The surface this nanobody covers on its target, a DUF3861 domain-containing protein from Bacteroidota, is largely helical. Lysines and arginines surround hydrophobic side chains, and the neighbouring loops carry acidic ones.

Target sequence: MIIKQNMTEKSNKYKIQIQEVELNDGRQSGKSIEFEVENHDDILYLIEQMQNSSRFENKNENTEFIVGLKLFSDVMMRNRNNPLFEEFIPAFRQFMKKLKGK

Starting nanobody: QVQLVESGGRLVQTGGSLRLSCAASGDTISWYDMGWFRQAPGKEREFVAAIESVDSDTYYADSVAGRFTISRDNAKNTVALQMNSLKPEDTAIYYCAARSLTDLSGRYRYWGQGTQVTVSS

Here is the predicted structure of the unmutated complex.
């Protein structure tokens, strides 16, 4: 029997790190940034599923796609009224439908 | 976060009609796929109908196809379920649900508290 659920589900928490490895001017500083994000999606599972389906031939491209999409879209959705996104939003909505649908 | 409140459930006779409404607040439903689910006593919750956020495509469970119609009104921030030719097996608590266009899991994460529909012989 399903009992009426709380209206809000908790988000997953992730830590994202970007680490310098080699720069195009020859520097190798080793600098990094680190930040936390929250998202309802199980991002690691989504990455695995996309790699298994080979949506992109390069395994890293599937990872890049999921991570990039989730970070970008989360920022955009929190800032939907920002004029920066106004003309892009209709196209983004169609893209998301195509990505999630068949 | 979107919050959902259903209304319109009541007792009706077999063959009758009923219109359920779902009022959304806290966010605009234009960014959500919206659905109706139902749960009868002693049974698992089952899908009834859905309407997509983009292009408003609709989908129905086989058991209600041709009898029920889902619709959305983004200006009023509401979703409706028109139920015709009601049968006793349609008796259930009906839940409005939403899933964000940007959530890739496909799971409905936002739910109303439900409204009771009872179809009598």
């Amino acid at each position: 029997m399903i009992i009426k659920q709380n209206m809000t589900e908790k988000s997953n928490k992730y830590k994202i790190q970007i680490q310098e490895v080699e720069l195009n001017d020859g520097r190798q500083s080793g600098k990094s940034i680190e930040f936390e994000v929250e998202n309802h999606d199980d991002i690691l599972y989504l990455i695995e599923q996309m790699q298994n389906s080979s949506r992109f031939e390069n395994k890293n491209e599937n990872t890049e796609f999921i991570v990039g999409l989730k970070l970008f879209s989360d920022v955009m959705m929190r800032n939907r009224n920002n004029p920066l996104f106004e003309e892009f939003i209709p196209a983004f909505r169609q893209f998301m439908k195509k990505l999630k649908g068949k | 976060q979107v919050q959902l409140v259903e209304s319109g459930g009541r007792l009706v006779q077999t063959g009758g009609s009923l219109r359920l409404s779902c009022a959304a607040s806290g966010d605009t439903i234009s960014w959500y796929d919206m659905g109706w689910f139902r749960q009868a006593p002693g049974k698992e919750r089952e899908f009834v109908a859905a309407i997509e956020s983009v292009d408003s495509d609709t989908y129905y469970a086989d058991s209600v196809a041709g009898r029920f119609t889902i619709s959305r009104d983004n200006a009023k921030n509401t979703v409706a379920l028109q139920m015709n030719s009601l049968k006793p097996e349609d008796t259930a608590i009906y839940y409005c649900a939403a899933r964000s266009l940007t959530d890739l899991s496909g799971r409905y994460r936002y739910w109303g508290q439900g409204t009771q529909v009872t179809v009598s012989s």

All structures and binding changes here are computational predictions, not measurements. Numbering is sequential along each chain and follows no antibody scheme. Each variant mutates the incumbent, the best binder so far, whose binding loops are CDR1, CDR2 and CDR3.

Problem: What do D27A in CDR1 and V54A in CDR2 do?

Solution: Predicted affinity falls sharply. Binder D27 forms a salt bridge with target R80, while V54 rests against target R93 and K97. Alanine offers neither the charge nor the bulk, a plausible cause, but the variant cannot be placed reliably.

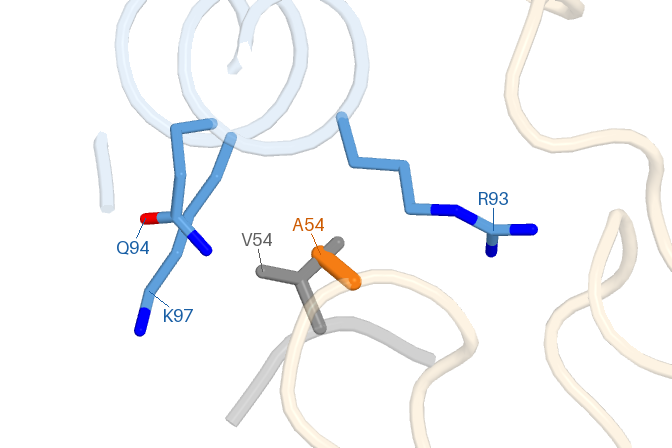
V54A beside target R93, Q94 and K97, with the old side chain gray, the new one orange and target residues blue. Throughout, dashed lines are the polar contacts of just the one model drawn; a bond that most other predictions lack is treated as absent in the text.

Problem: How do D57T in CDR2 and R109H in CDR3 fare?

Solution: They are predicted to be tolerated, and the incumbent stays. Threonine gives up a salt bridge to target K97. Histidine trades the bridge to target E9 for hydrogen bonds and remains against H40. Losses and gains may cancel.

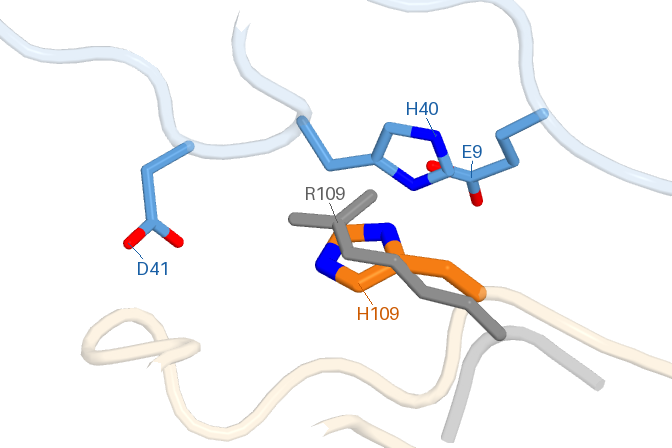
R109H with target E9, H40 and D41.

Problem: What about E52V in CDR2 with S100N in CDR3?

Solution: This variant is predicted to impair binding. Valine touches target K97 but cannot pair with its charge, and asparagine loses serine's backbone hydrogen bond to target K100. Either loss could matter.

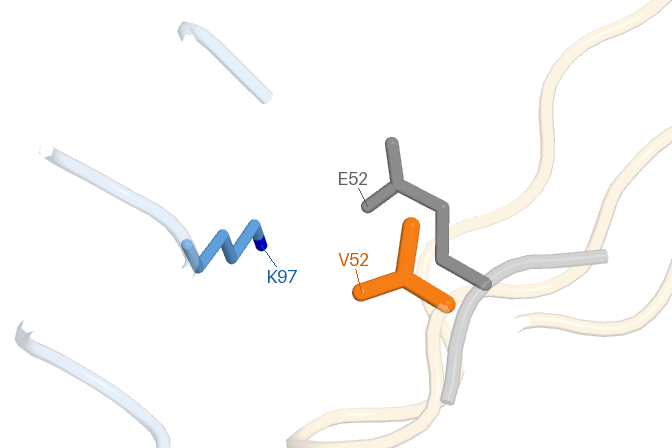
E52V beside target K97.

Problem: What happens with S100E and T102M, both in CDR3?

Solution: Predicted affinity hardly moves, and neither is kept. Both positions retain their backbone hydrogen bonds. Methionine reaches target M96 as well as M77 and F92, with no evident net benefit.

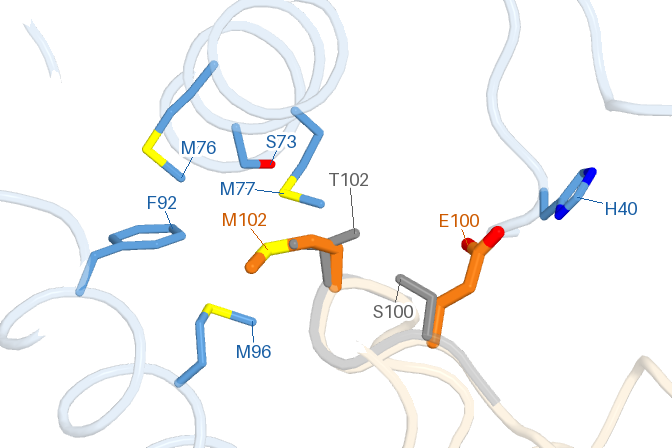
T102M and S100E with target H40, S73, M76, M77, F92 and M96.

Problem: How does D27N in CDR1 combine with D103T in CDR3?

Solution: The pair is predicted to be severely damaging, leaving no trustworthy bound structure. Threonine removes an acid near target D41, but asparagine removes the charge that pairs with target R80. Both variants lacking binder D27 fare badly, which suggests, without isolating it, that this bridge matters.

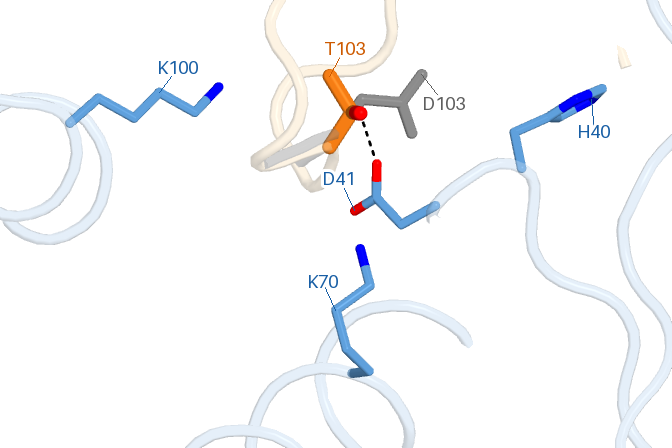
D103T with target H40, D41, K70 and K100.

Problem: What if CDR3 takes L104R and R109K?

Solution: Predicted affinity drops steeply, and the binding geometry is uncertain. In the incumbent, L104 nestles against target L46, K70 and K100, and R109 bridges to target E9. Putting a charge in leucine's greasy seat is probably costly, though lysine may also replace arginine poorly.

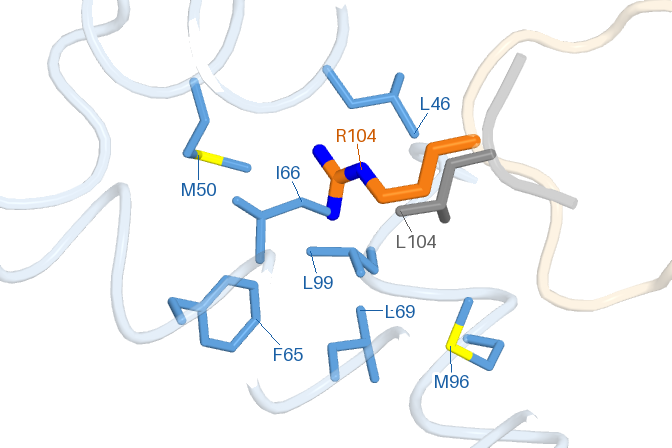
L104R among target L46, M50, F65, I66, L69, M96 and L99.

Problem: What does E52D in CDR2 do alongside R109H in CDR3?

Solution: Together they are predicted to improve binding, and this variant becomes the incumbent. The shorter acid keeps the bridge to target K97, and histidine again hydrogen-bonds to target E9. Since R109H with D57T changes little, aspartate may be the helpful part, though the contacts do not show why.

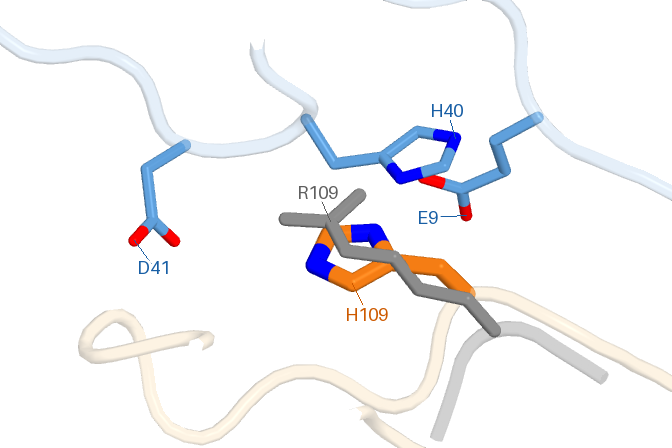
R109H beside target E9, H40 and D41.

Problem: What follows from R99V and the reversal H109R, both in CDR3?

Solution: Predicted affinity rises, and both are carried forward. Valine makes no lasting contact but removes a positive charge near target K100, plausibly easing repulsion. Arginine gives up histidine's hydrogen bonds to target E9 and now bridges to D41. Either mutation may contribute.

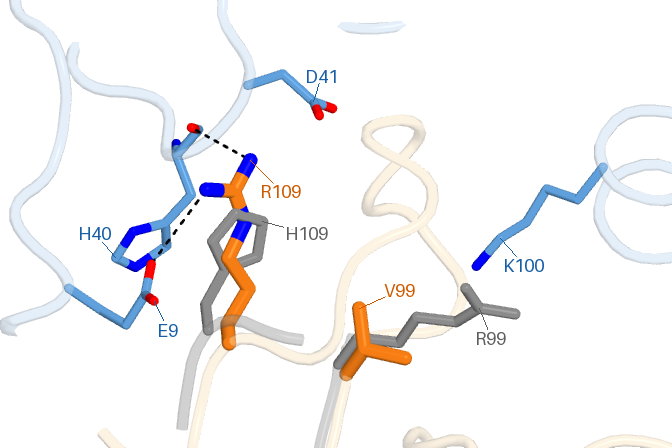
H109R and R99V with target E9, H40, D41 and K100.

Problem: How do T28W in CDR1 and the reversal D52E in CDR2 compare with the incumbent?

Solution: They are predicted to impair binding greatly. Tryptophan, like threonine, only grazes target R80, and either acid bridges to target K97, so the contacts leave the drop unexplained. A preference for the shorter acid would fit, but tryptophan could also be responsible.

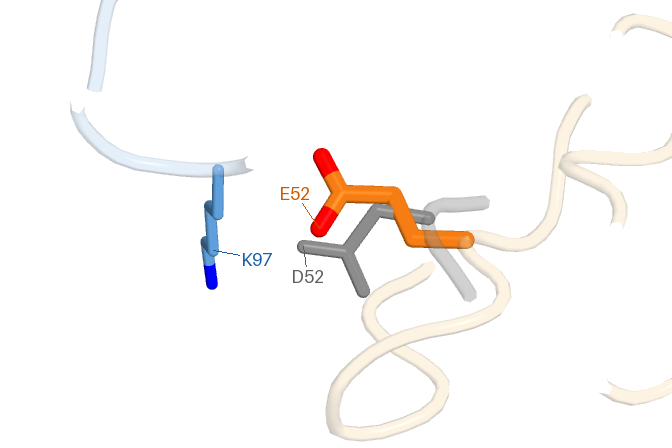
D52E beside target K97.

Problem: What comes of T102I and D103G in CDR3?

Solution: Predicted binding is about the same, so the incumbent stands. Isoleucine adds target D74 to threonine's contacts. Glycine removes the acid near target D41 and preserves the backbone hydrogen bond to K100. The pair looks helpful chemically, yet brings no clear gain.

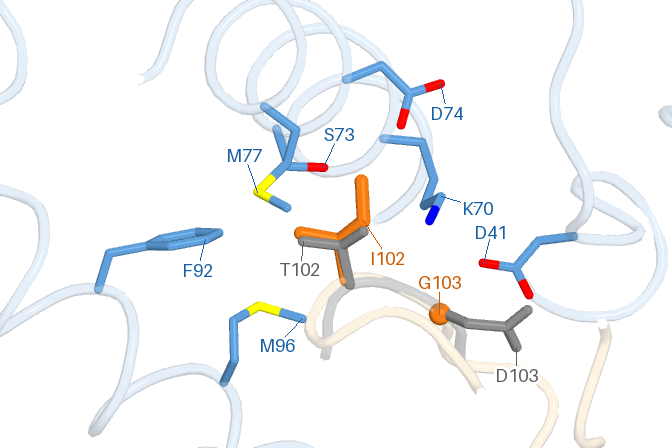
T102I and D103G with target D41, K70, S73, D74, M77, F92 and M96.

Problem: What if CDR2 receives S53Y and D57A?

Solution: Predicted affinity falls. Where serine scarcely reaches target R93, tyrosine hydrogen-bonds to the target backbone at R93 and K97, but alanine abandons a bridge to K97. The tolerated D57T variant also lacks that bridge, so its loss alone is an incomplete explanation.

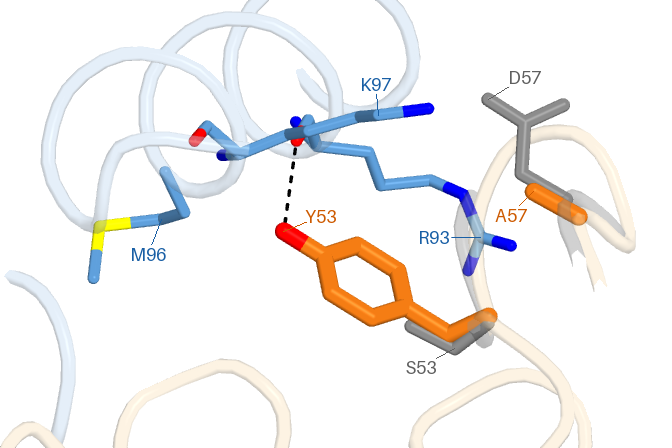
S53Y and D57A with target R93, M96 and K97.

Problem: Where do V54L in CDR2 and L101E in CDR3 lead?

Solution: The combination is predicted to be damaging. Binder L54 loses touch with target K97, as does the salt bridge from binder D52. Glutamate gains a bridge to target R93 but gives up leucine's contact with M96. The new charge pair apparently does not repay these losses.

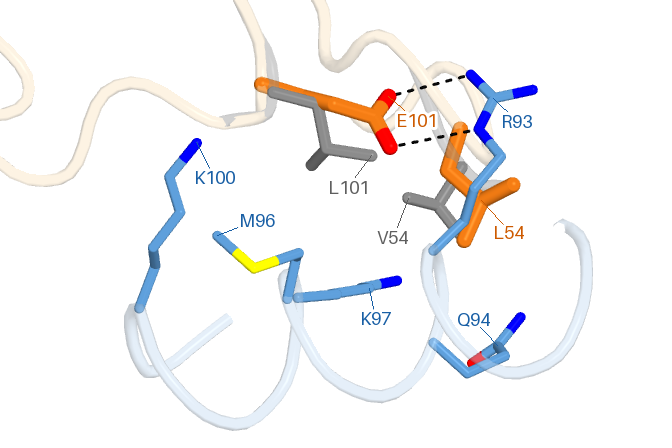
L101E and V54L with target R93, Q94, M96, K97 and K100.

Problem: How does the design respond to L104Y and Y110S in CDR3?

Solution: Its predicted affinity declines. The new tyrosine keeps target L46 and exchanges K100 for I66 and L99, while serine loses a faint contact with target H40. The bridge from binder D33 to target K100 also disappears. Leucine may fit this site better, though neither mutation is tested alone.

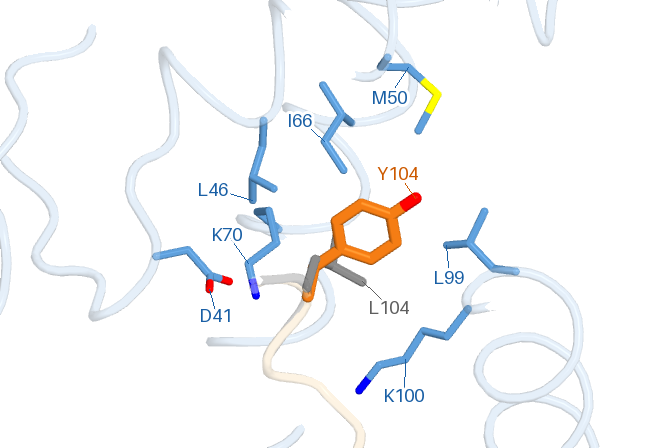
L104Y among target D41, L46, M50, I66, K70, L99 and K100.

Problem: What is the effect of S53N and V54I in CDR2?

Solution: They are predicted to impair binding. Asparagine adds a hydrogen bond to target R93, and isoleucine touches target R93, Q94 and K97 just as valine does. These contacts offer no clear reason for the result.

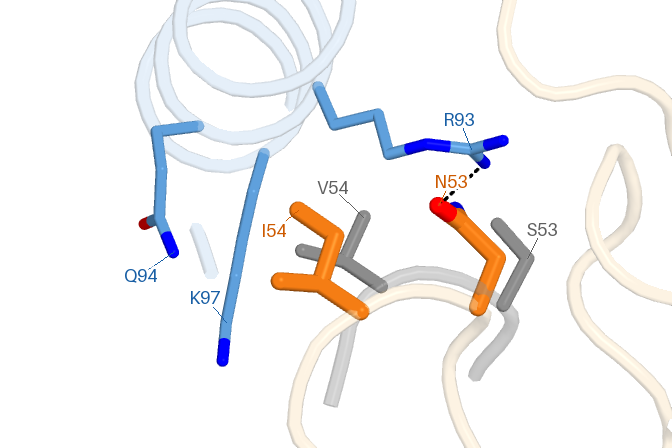
V54I and S53N with target R93, Q94 and K97.

Problem: What happens when D103G is paired with R109Y in CDR3?

Solution: This is predicted to be advantageous, and both mutations join the incumbent. Glycine again removes the like charge near target D41. Tyrosine replaces arginine's bridge to D41 with a hydrogen bond, lies against target E9, H40 and D41, and bonds backbone to backbone with E9. Because D103G with T102I makes little difference, tyrosine or the combination is the likelier source of the gain.

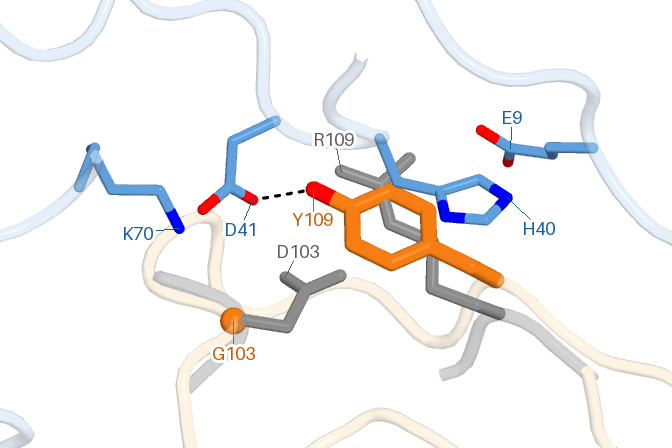
R109Y and D103G with target E9, H40, D41 and K70.

Problem: What do W31Y in CDR1 and Y109D in CDR3 bring?

Solution: Predicted affinity falls. Binder Y31 keeps tryptophan's contacts with target M77, R80, I89 and R93. Aspartate retains the backbone bond to target E9 but loses the ring's packing against E9 and D41 and its hydrogen bond to D41. An acid beside those two acids is probably unfavorable.

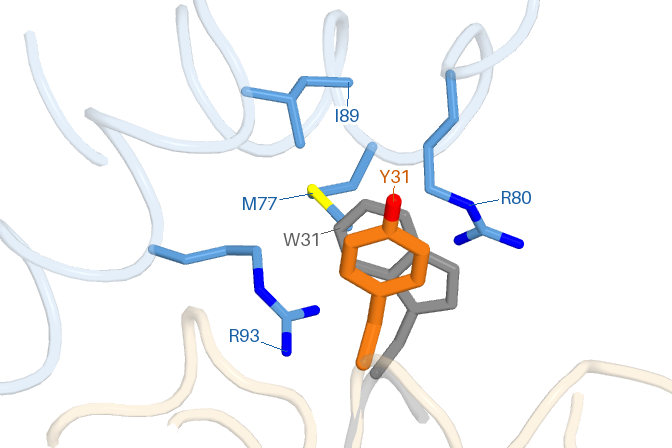
W31Y with target M77, R80, I89 and R93.

The best design overall carries E52D, R99V, D103G and R109Y. It is predicted to bind far better than the starting nanobody, with a confidently modelled interface.

Final sequence: QVQLVESGGRLVQTGGSLRLSCAASGDTISWYDMGWFRQAPGKEREFVAAIDSVDSDTYYADSVAGRFTISRDNAKNTVALQMNSLKPEDTAIYYCAAVSLTGLSGRYYYWGQGTQVTVSS

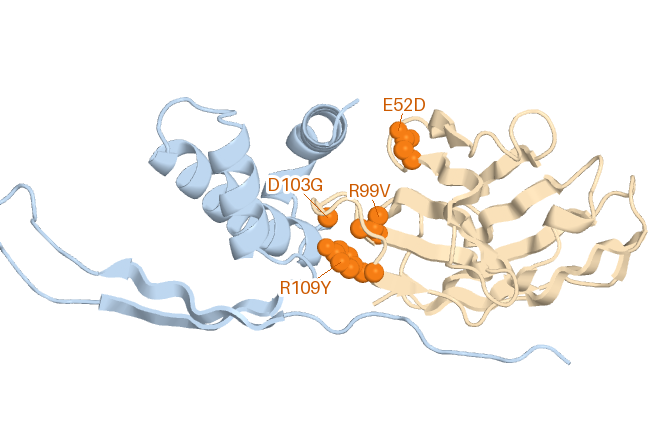
The final complex, with the target pale blue, the binder pale orange and side chains that differ from the start as orange spheres.

What, then, does this target want? The predictions favor acids facing its basic residues: binder D27 at target R80, binder D33 at target K100, and binder D52, D55 and D57 around target K97, with aspartate apparently preferred at 52. They favor hydrophobic side chains against the helices, with binder W31 near target M77 and I89, L101 near target F92 and M96, and L104 near target L46. Beside the target's acidic loops, the favored binder combination is glycine at 103 and tyrosine at 109, whose ring can pack while its hydroxyl can hydrogen-bond.

On the binder, the predictions argue against neutralizing D27 or position 52, charging L101 or L104, enlarging residues 53, 54 or 104, keeping a positive charge at 99, and placing an acid at 109. Since every variant carries two mutations, each preference at a single position remains an inference.